Substitutions in an antibody Fv against a Rhodococcus protein

The target is the uncharacterized 11.0 kDa protein in the thcB-thcC intergenic region of Rhodococcus erythropolis.

Target sequence: MYRVTIVYNHPADPAAFDEHYSSKHVPLVQQIPSVKRFAAGKCDSLDGNPPSAYALAQLYFESKAEAGQAFASPEGQNAAADVANFASGGVTMLFTDEETVLP

Starting heavy chain (HC) and light chain (LC) variable domains, each numbered sequentially: VH: QVQLVQSGAEVKKPGASVKVSCKASGYTFTDDYMHWVRQAPGQGLEWMGYIGHDEDSIKYAQNFQDRVTMTRDTSISTAYMELSRLRSDDTAVYYCARESDDYNSLAIGYWGQGTTVTVSS VL: DIVMSQSPSSLSASVGDRVTITCKSSQSLYNVFFKKNLLAWYQQKPGKSPKLLIYWASTRASGVPDRFSGSGSGTDFTLTISSLQPEDFATYYCQQPLGTYTFGQGTKLEIK

Every structure and binding effect described here is a computed prediction, and none has been measured.

Variant 1. Entry for HC His53 to Ser: relative to the starting design, predicted binding is about unchanged. His53 only grazes target Glu62 and Glu66, whereas serine rests against both and hydrogen-bonds to Glu66 through its backbone and side chain. Packing against target Gln69, Ala72 and Ala80 is reduced elsewhere, which may cancel the gain. The starting design stays.

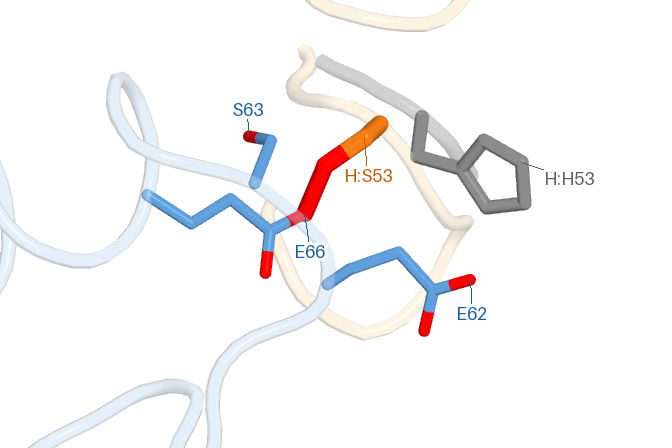
HC His53 to Ser beside target Glu62, Ser63 and Glu66, with the old side chain gray, the new one orange and target residues blue. Here and below, any dashes link polar atoms that lie close in one sampled model; some don't hold up in repeat predictions, and the text doesn't count them.

Variant 2. The binder with HC Asp31 to Asn and LC Phe33 to Trp is predicted to be comparable to the starting design. HC position 31 makes only marginal contact either way. Tryptophan keeps the phenylalanine's contacts with target Phe71, Ala80 and Met93 and adds a hydrogen bond to the backbone of target Gly76. This nonpolar patch seems to accept either ring. Neither substitution is kept.

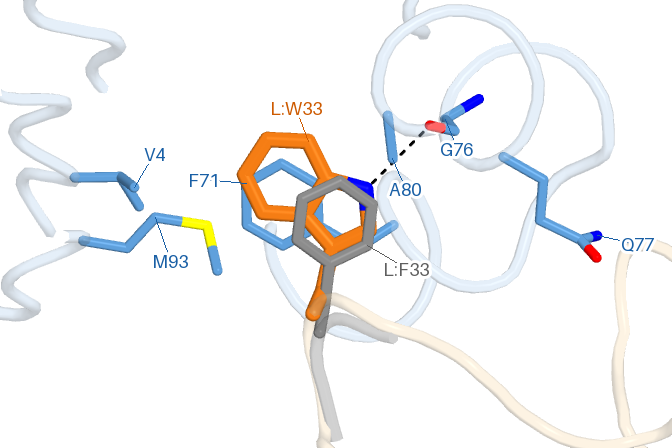
LC Phe33 to Trp, shown with target Phe71, Gly76, Ala80 and Met93.

Variant 3. If we introduce HC Tyr33 to Ile and LC Val32 to Leu, we see tighter predicted binding. Isoleucine covers target Ala65, Glu66 and Gln69, as tyrosine does. Where valine just brushes target Ala80, leucine lies against target Gln77 and Ala81, and its backbone hydrogen-bonds to Gln77. HC hydrogen bonds to target Ser34 and Glu66 also appear. Leucine's longer reach plausibly helps, but the two effects cannot be separated. Both carry forward in the best design so far.

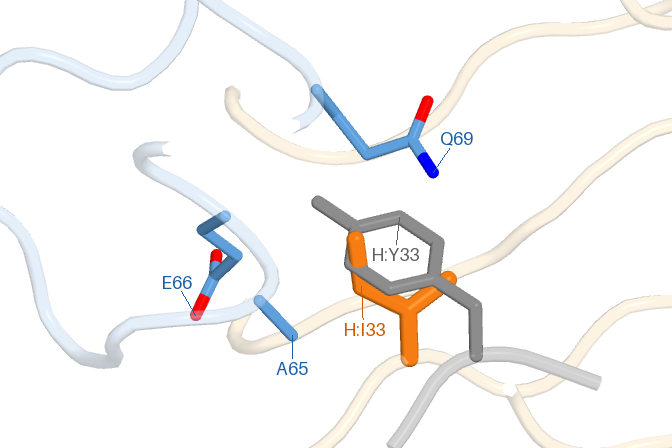
HC Tyr33 to Ile, shown with target Ala65, Glu66 and Gln69.

Variant 4. The computed change in binding for HC Ile33 to Arg with LC Tyr101 to Thr is a large decrease. Beforehand, both residues touch target Gln69, and Tyr101 hydrogen-bonds to it. The variant cannot be placed reliably on the target, so its contacts are unknown. Burying a charge could be costly, and threonine is probably too short to replace tyrosine. Both are discarded.

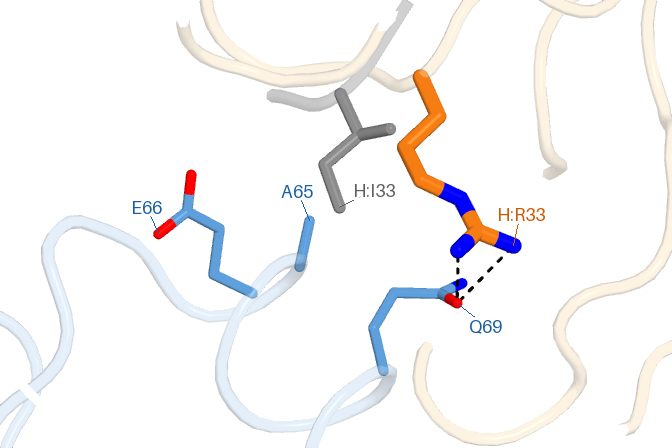
HC Ile33 to Arg, shown with target Ala65, Glu66 and Gln69.

Variant 5. When HC Ile33 to Lys and LC Gly99 to Trp are modeled, the complex is strongly destabilized. No dependable binding arrangement emerges. Lysine brings a charge to the position covering target Ala65, Glu66 and Gln69, while tryptophan adds bulk where glycine skims target Ala72, Ser73 and Pro74. Either could be responsible, and neither is kept.

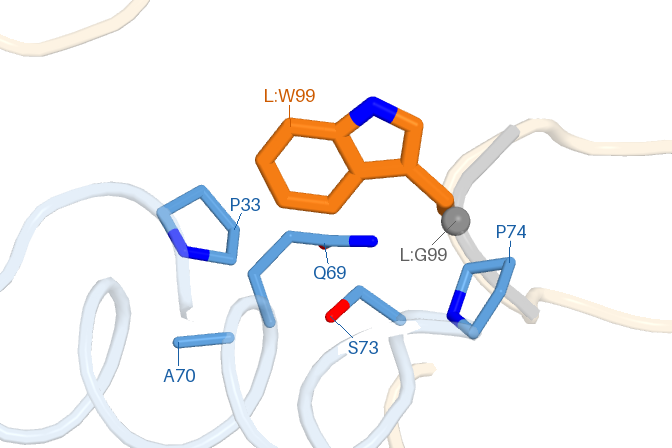
LC Gly99 to Trp, shown with target Gln69, Ala70, Ser73 and Pro74.

Variant 6. With HC Thr30 to Ala and HC His53 to Pro, the predicted interaction with the target benefits. Position 30 makes no lasting contact before or after. Proline sits against target Glu66 but, lacking a backbone NH, cannot donate the hydrogen bond that His53 makes there. The backbone of HC Asp54 now bonds to Glu66 instead, and Asp54 also contacts target Lys36, although its charge lies close to Glu66. Proline may favor a useful loop shape, but it is not tested alone. The pair enters the best design so far.

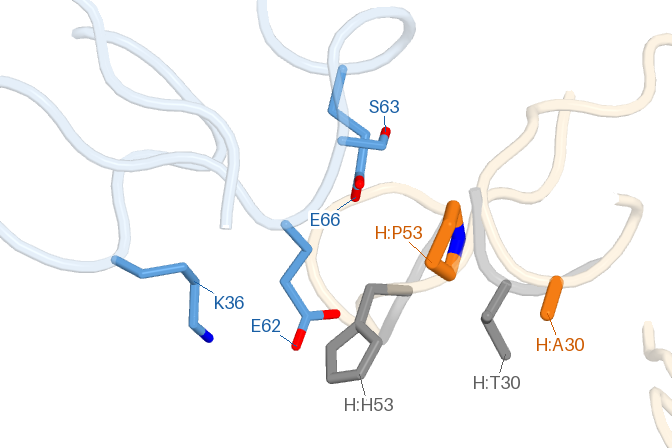
HC His53 to Pro and HC Thr30 to Ala, shown with target Lys36, Glu62, Ser63 and Glu66.

Variant 7. Entry for LC Phe34 to His with LC Leu38 to Trp: relative to the best design so far, predicted binding deteriorates sharply. Phe34 covers target Gly68, Phe71 and Ala72, and Leu38 lightly touches Ala72. The variant's placement is uncertain, but a more polar ring may suit this nonpolar surface poorly, and tryptophan may crowd the loop. Both are dropped.

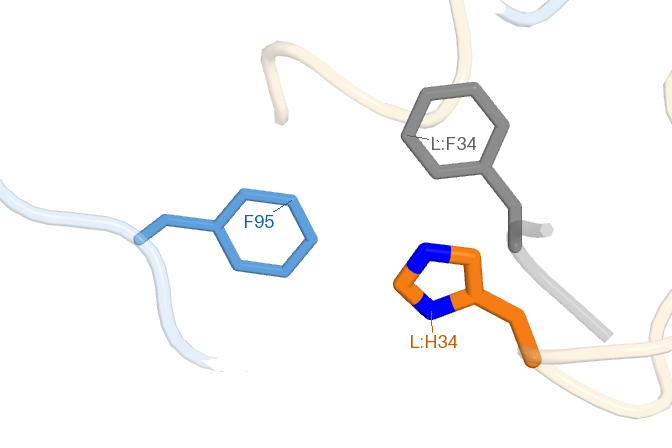
LC Phe34 to His, with the earlier binder superimposed on the new pose and target Phe95 drawn.

Variant 8. The binder with LC Leu38 to Val is predicted to be far weaker than the best design so far. The faint contact with target Ala72 disappears, and HC Asp54 loses its packing against target Lys36 and its backbone bond to target Glu66. The local contact hardly explains so large an effect; leucine may instead support the neighboring loops. Leu38 stays.

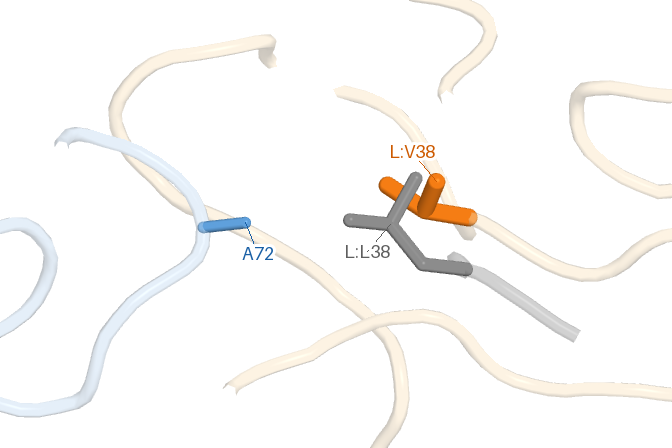
LC Leu38 to Val, shown with target Ala72.

Variant 9. If we introduce HC Tyr50 to Gln and LC Phe34 to Tyr, we see roughly steady predicted binding. Gln50 hydrogen-bonds to target Gln69 in place of Tyr50's packing, while HC Glu99 loses its own bond to Gln69. Tyr34 retains the ring contacts with target Gly68, Phe71 and Ala72 and bonds to the Gly68 backbone. Gains and losses appear to balance, and neither substitution is kept.

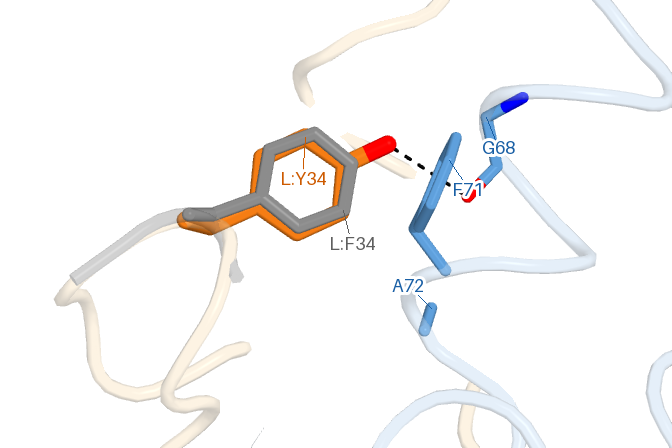
LC Phe34 to Tyr, shown with target Gly68, Phe71 and Ala72.

Variant 10. For HC Asp54 to Glu, the computed change in binding is a decrease. Aspartate forms a salt bridge with target Lys36 and a backbone hydrogen bond to target Glu66. Glutamate loses both, and its charge now approaches target Glu62 rather than Glu66. The longer acid apparently gives up useful bonds without escaping repulsion. It is discarded.

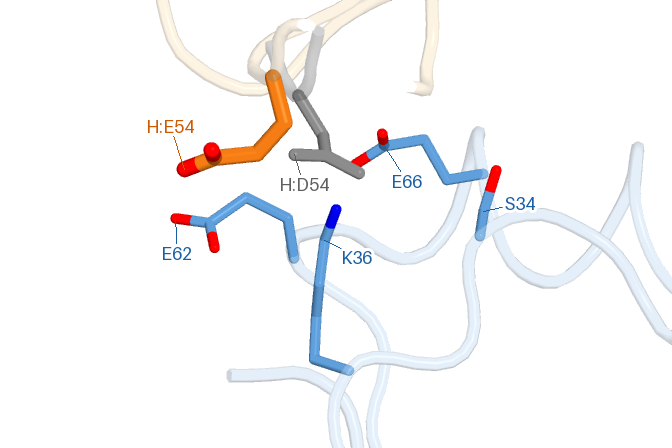
HC Asp54 to Glu, shown with target Ser34, Lys36, Glu62 and Glu66.

Variant 11. When HC Asp54 to Ser is modeled, the complex is slightly stabilized. Serine gives up the salt bridge but hydrogen-bonds to target Lys36 and Glu66, while its backbone bonds to target Glu62 and Glu66. A small, neutral hydroxyl can partner both charges, and relief from repulsion probably helps offset the lost ion pair. Ser54 joins the best design so far.

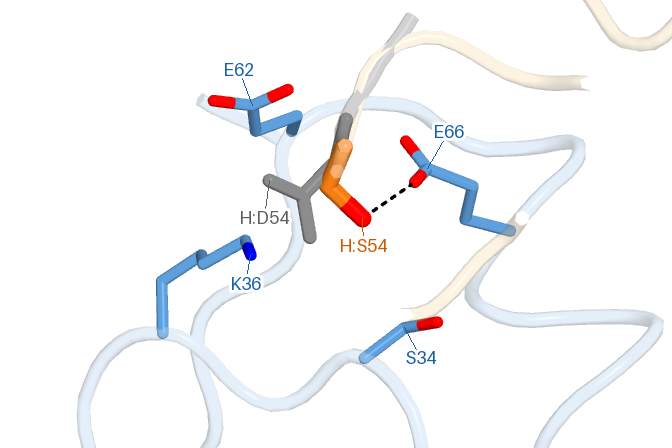
HC Asp54 to Ser, shown with target Ser34, Lys36, Glu62 and Glu66.

Variant 12. With HC Pro53 to His and HC Ser54 to Asp, the predicted interaction suffers. Histidine contacts target Glu62 and hydrogen-bonds to target Glu66, and aspartate restores the salt bridge to target Lys36. However, serine's hydrogen bonds go, and HC Tyr103 comes away from target Lys64 and Ala65. These losses seem to outweigh the gains, so Pro53 and Ser54 stay.

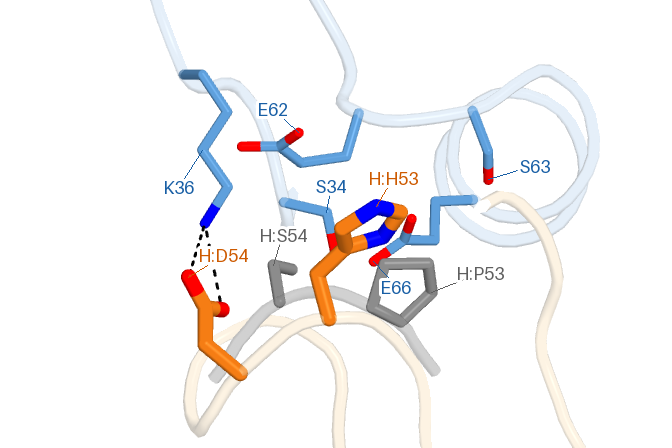
HC Pro53 to His and HC Ser54 to Asp, shown with target Lys36, Glu62 and Glu66.

Variant 13. Entry for HC Ile33 to Tyr with HC Pro53 to Ser: predicted binding deteriorates greatly. Tyrosine touches the same residues as isoleucine, and serine hydrogen-bonds to target Glu66. Elsewhere, HC Asp31 loses its backbone bond to target Ser63, and HC packing against target Ala65 and Glu66 is reduced. The HC loops may have shifted, though neither substitution can be blamed alone. Both are dropped.

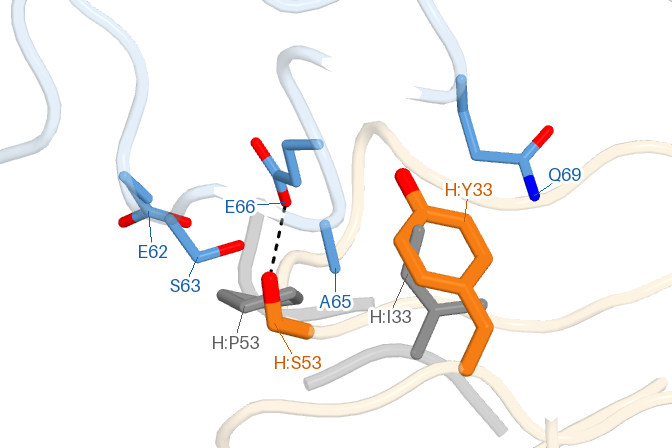
HC Ile33 to Tyr and HC Pro53 to Ser, shown with target Glu62, Ala65, Glu66 and Gln69.

Variant 14. The binder with HC Pro53 to Arg and HC Tyr103 to Ile is predicted to be much weaker than the best design so far. Arginine reaches target Glu62 and bonds to its backbone, without forming a salt bridge. Isoleucine loses the tyrosine's contacts with target Lys64 and Ala65, and HC Ser54 stops bonding to target Glu66. Either loss could contribute, and the pair is discarded.

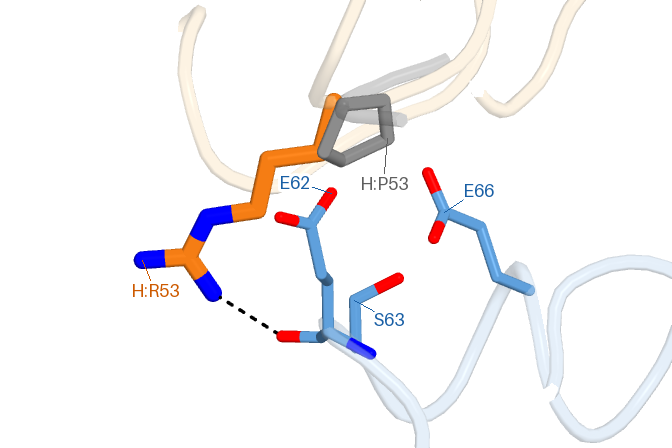
HC Pro53 to Arg, shown with target Glu62, Ser63 and Glu66.

Variant 15. If we introduce HC Ile33 to Tyr and LC Leu32 to Val, we see looser predicted binding. Tyrosine keeps isoleucine's partners, but valine only skims target Ala80, where leucine spans target Gln77, Ala80 and Ala81. The backbone bond to Gln77 also goes. This reversal agrees with variant 3, again without separating the two positions. Ile33 and Leu32 stay.

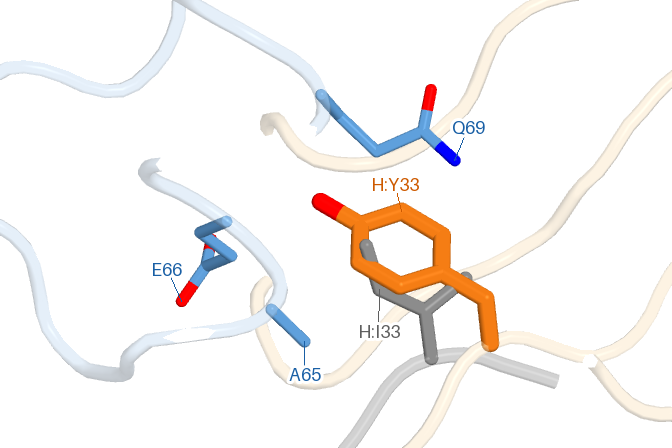
HC Ile33 to Tyr, shown with target Ala65, Glu66 and Gln69.

The best design overall is variant 11, carrying HC Thr30 to Ala, HC Tyr33 to Ile, HC His53 to Pro, HC Asp54 to Ser and LC Val32 to Leu. It is predicted to bind far better than the starting design, and its interface is modeled with confidence.

Final sequences: VH: QVQLVQSGAEVKKPGASVKVSCKASGYTFADDIMHWVRQAPGQGLEWMGYIGPSEDSIKYAQNFQDRVTMTRDTSISTAYMELSRLRSDDTAVYYCARESDDYNSLAIGYWGQGTTVTVSS VL: DIVMSQSPSSLSASVGDRVTITCKSSQSLYNLFFKKNLLAWYQQKPGKSPKLLIYWASTRASGVPDRFSGSGSGTDFTLTISSLQPEDFATYYCQQPLGTYTFGQGTKLEIK

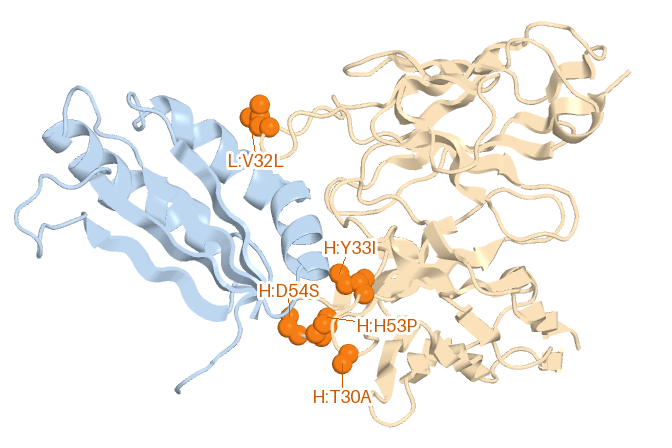
The whole final complex, with the target pale blue, the binder pale orange and side chains that differ from the start as orange spheres.

On the LC side, the predictions favor nonpolar coverage of the target's helices. Leu32 reaches target Gln77, Ala80 and Ala81, an aromatic ring at LC position 33 meets target Phe71, Met93 and Phe95, and phenylalanine or tyrosine at LC position 34 covers target Gly68, Phe71 and Ala72. At the center, HC Glu99 and LC Tyr101 hydrogen-bond to target Gln69, which HC Ile33, Tyr50 and Leu106 surround. HC Tyr103 lies against target Lys64 and Ala65. At the charged patch of target Lys36, Glu62 and Glu66, the favored combination is HC Pro53 followed by a small, neutral hydrogen-bonding residue, Ser54.

The predictions argue against an acid at HC position 54, especially glutamate, and against shortening LC Leu38 to valine despite its minimal contact. With less certainty, because each comes paired with another substitution, they also disfavor a positive charge at HC position 33 or 53, tryptophan at LC position 38 or 99, histidine at LC position 34, and removing the rings of HC Tyr103 or LC Tyr101.